Scientist: The target is a 4Fe-4S ferredoxin-type domain-containing protein: MAKVVIDELRCKGCALCTAACPHGLLQLRRTISRQGFFPVELSSDKQDRCTSCALCAQMCPDLAISVFRKKKSE

The starting antibody Fv, with heavy (HC) and light (LC) chains each numbered sequentially, is: VH: EVQLVQSGAEVKKPGSSVKVSCKASGYTIRSYRYSWVRQAPGQGLEWMGVILPLFGIINYAQKFQGRVTITADESTSTAYMELSSLRSEDTAVYYCARTQLSAGSTLAYWGQGTLVTVSS VL: NFMLTQPHSVSESPGKTVTISCTRSSGSIDGYNVQWYQQRPGSAPTTVIYENSERPSGVPDRFSGSIDSSSNSASLTISGLKTEDEADYYCQSPGDKPWTYVFGGGTKLTVL

The predicted pose of the binder on its target:
Amino acid sequence: MAKVVIDELRCKGCALCTAACPHGLLQLRRTISRQGFFPVELSSDKQDRCTSCALCAQMCPDLAISVFRKKKSE
Amino acid sequence: EVQLVQSGAEVKKPGSSVKVSCKASGYTIRSYRYSWVRQAPGQGLEWMGVILPLFGIINYAQKFQGRVTITADESTSTAYMELSSLRSEDTAVYYCARTQLSAGSTLAYWGQGTLVTVSS
Amino acid sequence: NFMLTQPHSVSESPGKTVTISCTRSSGSIDGYNVQWYQQRPGSAPTTVIYENSERPSGVPDRFSGSIDSSSNSASLTISGLKTEDEADYYCQSPGDKPWTYVFGGGTKLTVL
Repeated sequence: MAKVVIDELRCKGCALCTAACPHGLLQLRRTISRQGFFPVELSSDKQDRCTSCALCAQMCPDLAISVFRKKKSE
Repeated sequence: EVQLVQSGAEVKKPGSSVKVSCKASGYTIRSYRYSWVRQAPGQGLEWMGVILPLFGIINYAQKFQGRVTITADESTSTAYMELSSLRSEDTAVYYCARTQLSAGSTLAYWGQGTLVTVSS
Repeated sequence: NFMLTQPHSVSESPGKTVTISCTRSSGSIDGYNVQWYQQRPGSAPTTVIYENSERPSGVPDRFSGSIDSSSNSASLTISGLKTEDEADYYCQSPGDKPWTYVFGGGTKLTVL
């Protein structure tokens, strides 16, 4: 379960959340979504550096970001 | 398009303070991360600190803690850096820089720089 | 925090290839995005590589970036060197602490 979950159906790639990350962990994905956008991602190699502060979610105008203190179980 | 225009060059005496401005054209500064970076003559880039006004985030490099103050005025879209207790080794070009939204680790937009000369 | 160490200078002839290294002193470079900036004399820096290997629009594809985990370093490679490539080059990454940045010491590239 990732600490940060991005809903690619909601994310339009505006990238505002990248400015809000204290550790600079978020970036645009390099592969297009089904909606035709490049969503934001937190890559697997950066997950351990996330402190679950949720500033990225607070910045998101499309409500595409969910933040958890533990990895989310599906 | 993002443009960052800084205040003009200054000559200062040791022990005084300097306040450099950085005006962002075309955008509010509230939602963006701005850093200050300086460069002494013939030397490399040195990060001084960062501000993100929306969340009230301000952080300084340890070397400048206690001497630097970074602020923002949203009504004029202007960021400021003030450095106190100036010494001759503070002679440098001072840059403001804004991150690129798509890559929050990247200082993508830079002001033209402000030369501050500290001499007796 | 850590340091990013670059060679002080490199030189190479036009048309050749040069590589500038950026070595992290402690902790792993993996999981950190490394940027490269070009600074011509009298000018502010401009980005030539971000997120380890990505080029901004307008930067020629002869500029490339890479990470080598085994040497704990990033590299900027410039092929087909041109005289206008003569500049100072800096690597940069986020620091270990929140809201911090680290710059390398810079490398002067001379094109002879």

Colleague: All structures and binding effects here are model predictions, so experiments might show something different.

Scientist: What happens on changing LC tryptophan 99 to asparagine?

Colleague: This CDR-L3 tryptophan lies against target Ala20, Cys21, Pro22 and Leu55, with a backbone hydrogen bond to Pro22. The replacement is predicted to impair binding severely. No reliable bound structure emerges, plausibly because a small amide cannot cover that nonpolar patch. Tryptophan stays.

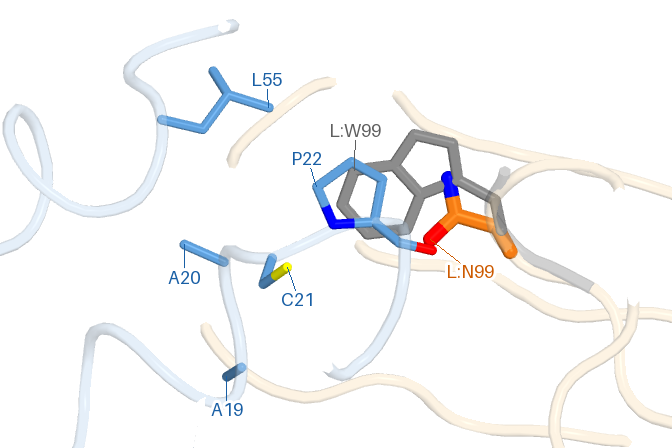
LC tryptophan 99 (gray, old) to asparagine (orange, new), with target residues including Pro22 and Leu55 in blue. The close-ups each come from a single predicted structure, whose polar contacts are dashed; the discussion ignores those that don't recur across predictions.

Scientist: And HC serine 105 to valine, in CDR-H3?

Colleague: The serine hydrogen-bonds to the target's Gly24 backbone. Predicted affinity increases, making this variant the running best. Valine rests against Gly24, and HC Phe55 gains contact with target Ala20. Nonpolar contact may be worth more here than a hydrogen bond that water could also supply.

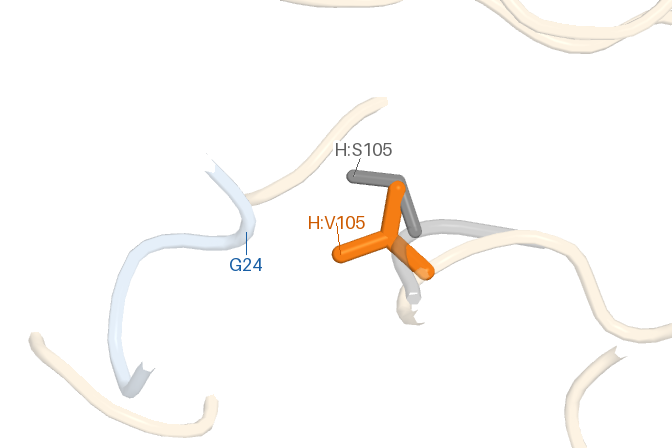
HC serine 105 to valine, beside target Gly24.

Scientist: What about HC serine 31 to tyrosine with HC leucine 54 to threonine?

Colleague: The serine grazes target Leu16, Ala19 and Met59, while the CDR-H2 leucine contacts Met59. The pair outperforms in silico and is kept. Tyrosine covers Leu16 and Met59, threonine retains Met59, and HC Leu52 now reaches it too. The larger ring probably suits these hydrophobic residues, though neither replacement is tested alone.

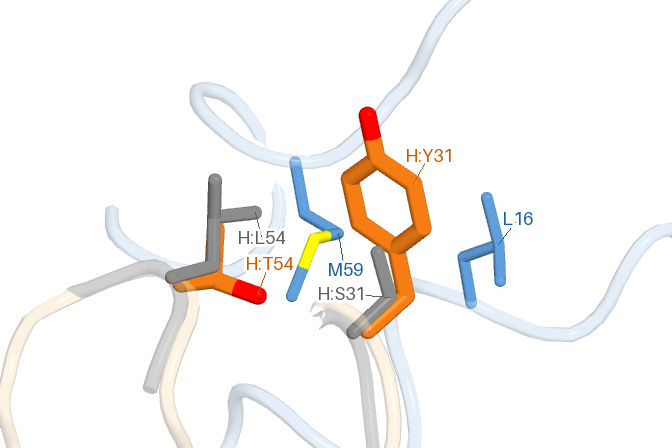
HC serine 31 to tyrosine and leucine 54 to threonine, near target Leu16 and Met59.

Scientist: How does LC tyrosine 50 to leucine fare?

Colleague: This framework tyrosine has no consistent target contact. Predicted affinity is essentially unchanged, presumably because leucine makes none either. The running best keeps tyrosine.

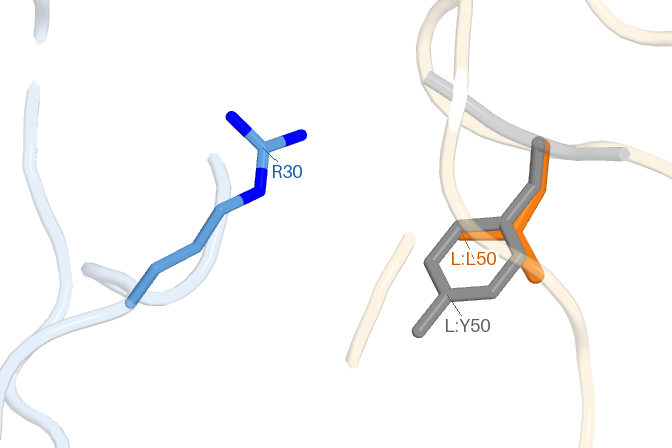
LC tyrosine 50 to leucine, shown with target Arg30.

Scientist: Next come HC threonine 99 to asparagine, LC glycine 31 to serine, LC glutamate 54 to arginine and LC lysine 97 to glutamate, together.

Colleague: The threonine and lysine have no stable target partner. The glycine's backbone hydrogen-bonds to target Arg49, and the CDR-L2 glutamate forms a salt bridge with target Arg30. The calculation favors this variant, so all four carry forward.

HC Asn99 brushes target Ala19, LC Glu97 brushes target His23, and LC Ser31 leans on Arg49. LC Arg54 hydrogen-bonds to the target's Leu28 backbone while lying against Arg30, despite their like charges. Elsewhere, LC Tyr32 gains target His23 and Leu25, and LC Pro94 gains His23, while contacts with target Leu16, Thr18 and Lys46 are lost. Better packing around His23 may contribute, but no single replacement can take the credit.

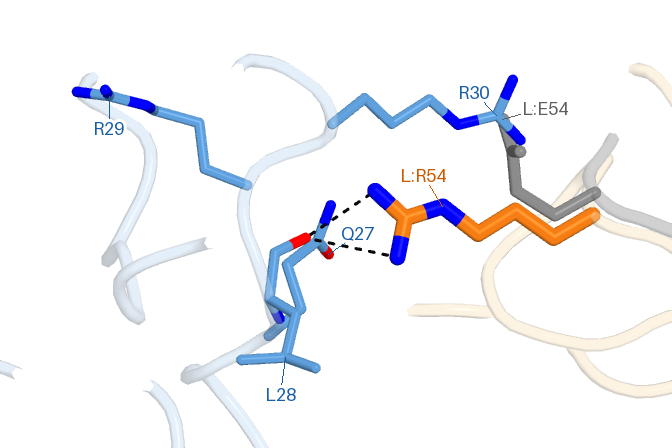
LC glutamate 54 to arginine, near target Leu28 and Arg30.

Scientist: What does HC arginine 33 to tyrosine do?

Colleague: This CDR-H1 arginine touches target Ala19 and hydrogen-bonds to the backbone of Ala19 and Cys21. Predicted affinity decreases sharply, so arginine remains. Tyrosine still touches Ala19 but makes neither bond, and several other contacts shift. Arginine's long side chain, with several hydrogen-bond donors, likely reaches backbone carbonyls that a rigid phenol cannot.

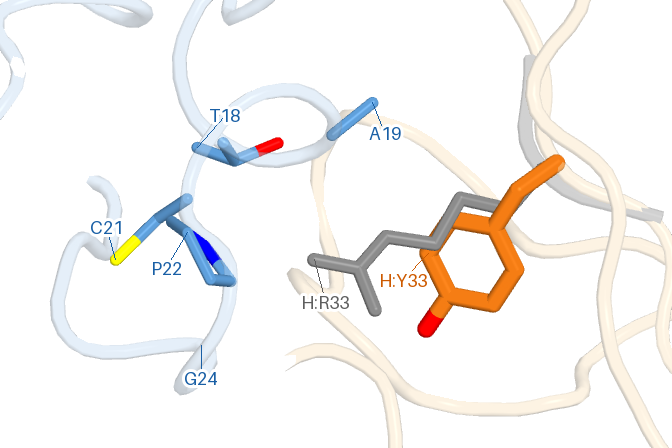
HC arginine 33 to tyrosine, beside target Ala19 and Cys21.

Scientist: And HC threonine 54 to isoleucine with LC arginine 54 to glutamate?

Colleague: The threonine contacts target Met59, and the arginine target Leu28 and Arg30. The calculation shows no clear preference, and the running best stands. Isoleucine keeps Met59, while glutamate trades the Leu28 bond for the Arg30 salt bridge. Both positions seem tolerant, unless the effects cancel.

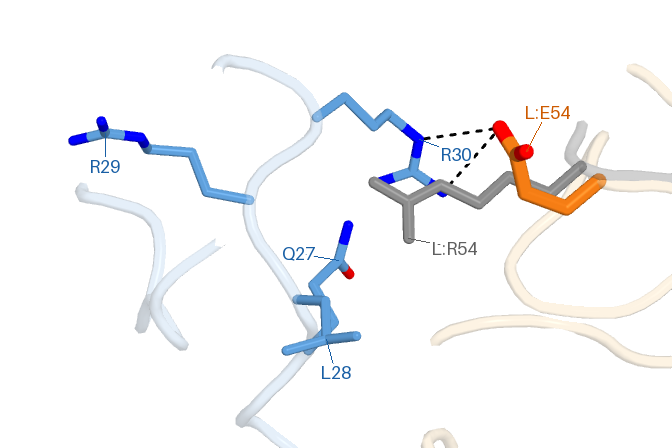
LC arginine 54 to glutamate, near target Leu28 and Arg30.

Scientist: What about HC phenylalanine 55 to tyrosine plus LC serine 31 to methionine?

Colleague: The CDR-H2 phenylalanine sits on the target's helical Leu55, Gln58 and Met59, and the CDR-L1 serine on target Arg49. This variant underperforms in silico and is dropped. Both new residues keep those partners, and tyrosine adds hydrogen bonds to the Leu55 and Met59 backbone. However, HC Leu52 loses Met59, and LC Gly95 loses its backbone bond to target His23. The new bonds may not repay stripping water from the hydroxyl, though methionine could equally be responsible.

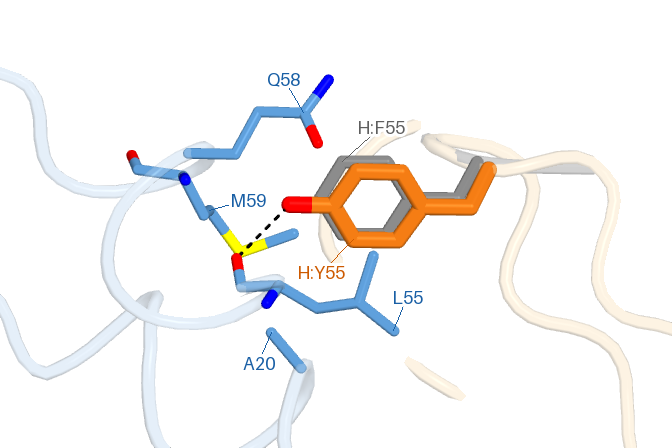
HC phenylalanine 55 to tyrosine, against target Leu55, Gln58 and Met59.

Scientist: How about LC tyrosine 32 to arginine with LC aspartate 96 to leucine?

Colleague: The CDR-L1 tyrosine contacts target His23 and Leu25 and hydrogen-bonds to target Arg49, which also forms a salt bridge with the CDR-L3 aspartate. The pair is strongly disfavored by the calculation and set aside. Arginine bonds to His23 but sits near Arg49, while leucine only skims His23. Giving Arg49 a positive neighbor while removing its negative partner is probably costly.

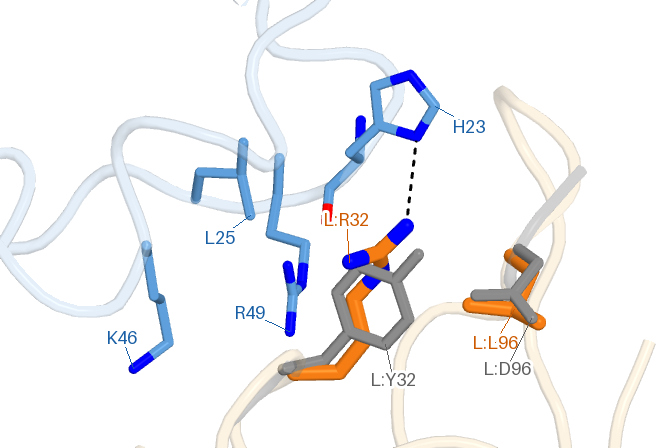
LC tyrosine 32 to arginine and aspartate 96 to leucine, around target His23 and Arg49.

Scientist: And HC leucine 52 to phenylalanine with LC arginine 54 to asparagine?

Colleague: The leucine meets target Met59, and the arginine target Leu28 and Arg30. Predicted binding stays level, so neither replacement is kept. Phenylalanine adds target Ala19 and Ala20, asparagine has no lasting contact, and LC Trp99 loses target Leu55. Gains and losses may balance.

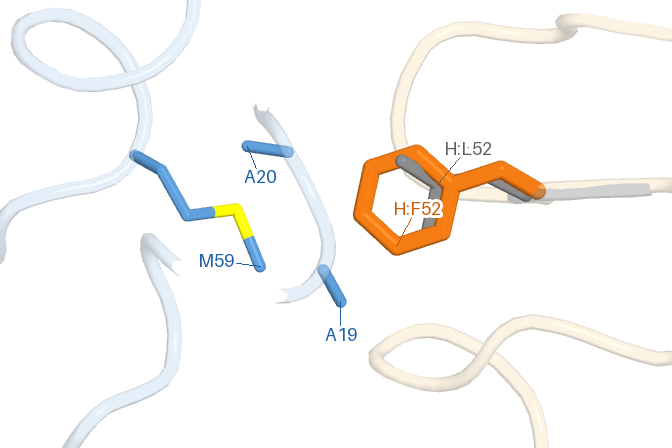
HC leucine 52 to phenylalanine, near target Ala19, Ala20 and Met59.

Scientist: What follows from HC valine 105 to isoleucine with LC arginine 54 to lysine?

Colleague: The valine touches target Gly24, and the arginine again Leu28 and Arg30. The variant performs comparably in silico, leaving the running best unchanged. Although some neighboring contacts shift, both new residues preserve their predecessors' interactions, as their similar chemistry would suggest.

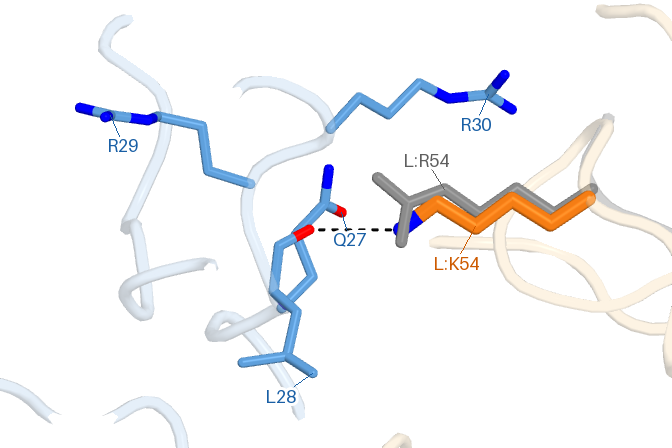
LC arginine 54 to lysine, beside target Leu28 and Arg30.

Scientist: And LC serine 53 to threonine?

Colleague: This CDR-L2 serine only just reaches target Arg30. Predicted affinity hardly moves, and serine stays. Threonine makes no persistent contact, suggesting a peripheral position.

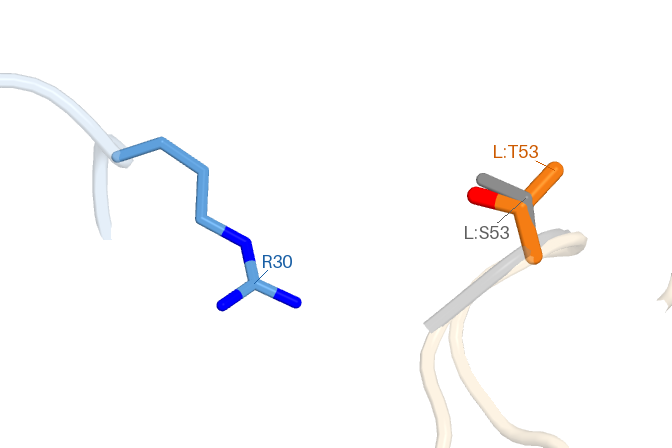
LC serine 53 to threonine, shown with target Arg30.

Scientist: What about HC leucine 52 to threonine with LC tyrosine 32 to isoleucine?

Colleague: The leucine contacts target Met59, and the tyrosine target His23, Leu25 and Arg49. The combination is predicted to impair binding and is discarded. Threonine merely grazes target Ala19, isoleucine skims target Lys46 and Arg49, and LC Asp96 loses its salt bridge. The smaller side chains probably leave gaps, though their effects cannot be separated.

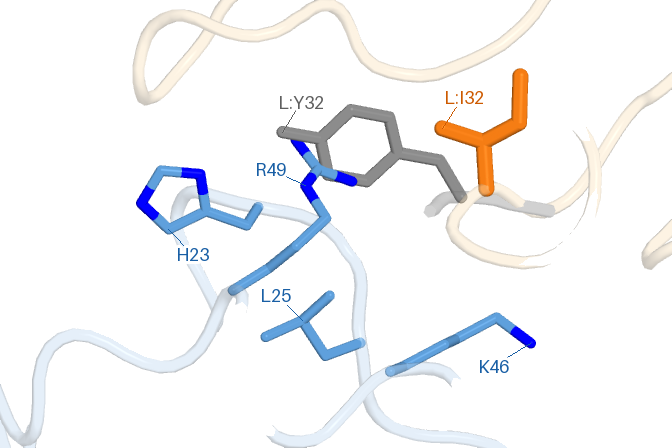
LC tyrosine 32 to isoleucine, with target His23, Leu25, Lys46 and Arg49.

Scientist: How does LC glutamate 51 to arginine do?

Colleague: This CDR-L2 glutamate rests against target Gln27. Predicted affinity decreases, so glutamate is retained. Arginine keeps Gln27 and bonds to the target's Leu28 backbone, while HC Gly104 loses its bond to target Thr18. The contacts don't clearly explain the result, but extra positive charge near target Arg30 might contribute.

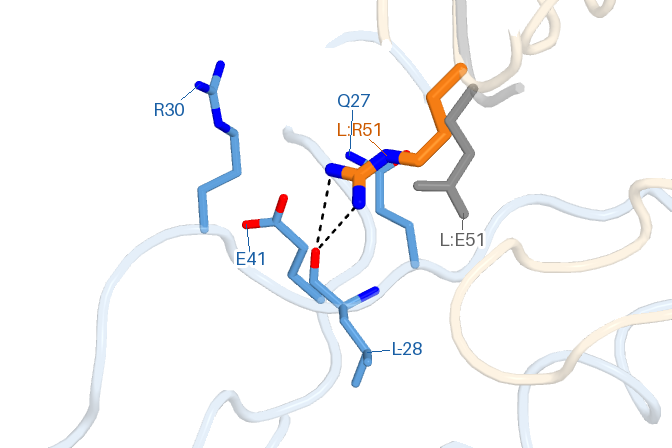
LC glutamate 51 to arginine, with target Gln27, Leu28, Arg30 and Glu41.

Scientist: And LC arginine 54 to glutamine?

Colleague: The arginine bonds to target Leu28 and lies along target Arg30. The calculation rates the two about equally, and arginine stays. Glutamine keeps only the Arg30 contact, suggesting that neither the charge nor the Leu28 bond is essential.

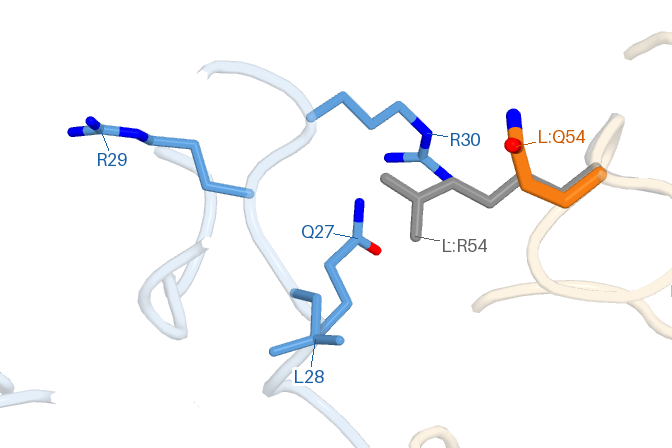
LC arginine 54 to glutamine, near target Leu28 and Arg30.

Scientist: What about HC serine 102 to methionine with LC tryptophan 99 to isoleucine?

Colleague: The CDR-H3 serine touches target Leu28, and the tryptophan spans target Ala20, Cys21, Pro22 and Leu55. This variant underperforms badly in silico and is rejected. It cannot be placed reliably on the target. Losing tryptophan is the likelier cause, given the earlier asparagine result, but methionine is not tested alone.

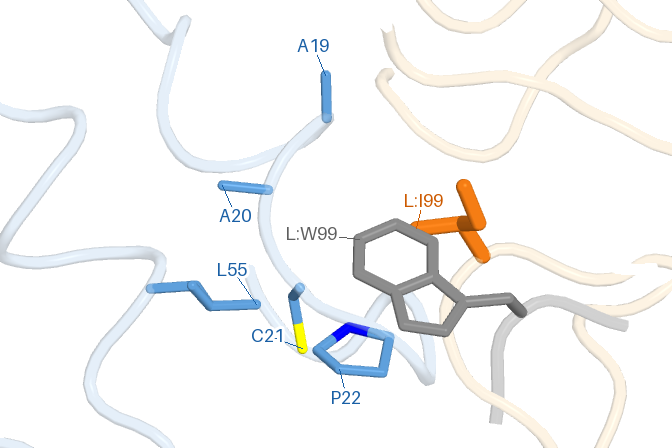
LC tryptophan 99 to isoleucine, laid onto the earlier design's pose, near target Pro22 and Leu55.

Scientist: Which design is best overall?

Colleague: The one carrying HC Tyr31, Thr54, Asn99 and Val105 with LC Ser31, Arg54 and Glu97 is predicted to bind far better than the start, with a confidently modelled interface: VH: EVQLVQSGAEVKKPGSSVKVSCKASGYTIRYYRYSWVRQAPGQGLEWMGVILPTFGIINYAQKFQGRVTITADESTSTAYMELSSLRSEDTAVYYCARNQLSAGVTLAYWGQGTLVTVSS VL: NFMLTQPHSVSESPGKTVTISCTRSSGSIDSYNVQWYQQRPGSAPTTVIYENSRRPSGVPDRFSGSIDSSSNSASLTISGLKTEDEADYYCQSPGDEPWTYVFGGGTKLTVL

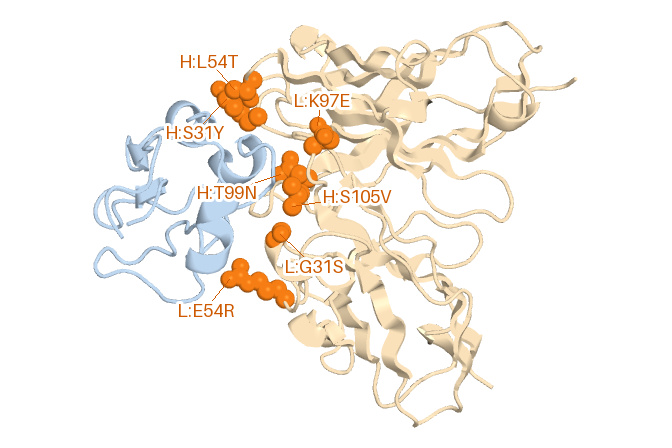
The whole final complex, target pale blue and binder pale orange, with side chains that differ from the start as orange spheres.

Scientist: So what does this target want from a binder?

Colleague: The predictions most clearly favor a large aromatic, LC Trp99, over target Ala20 through Pro22, and HC Arg33 donating hydrogen bonds to the adjacent backbone. They favor valine, or apparently isoleucine, at HC 105 against target Gly24. Paired replacements suggest keeping aromatic LC Tyr32 and acidic LC Asp96 around target His23 and Arg49, and hydrophobic residues at HC 52 and 55 against target Met59. LC 54 tolerates positive, negative and neutral polar side chains.

The predictions argue against shrinking LC Trp99, putting arginine at LC 51, or crowding target Arg49 with positive charge. An added hydrogen bond alone is no guarantee of higher predicted affinity.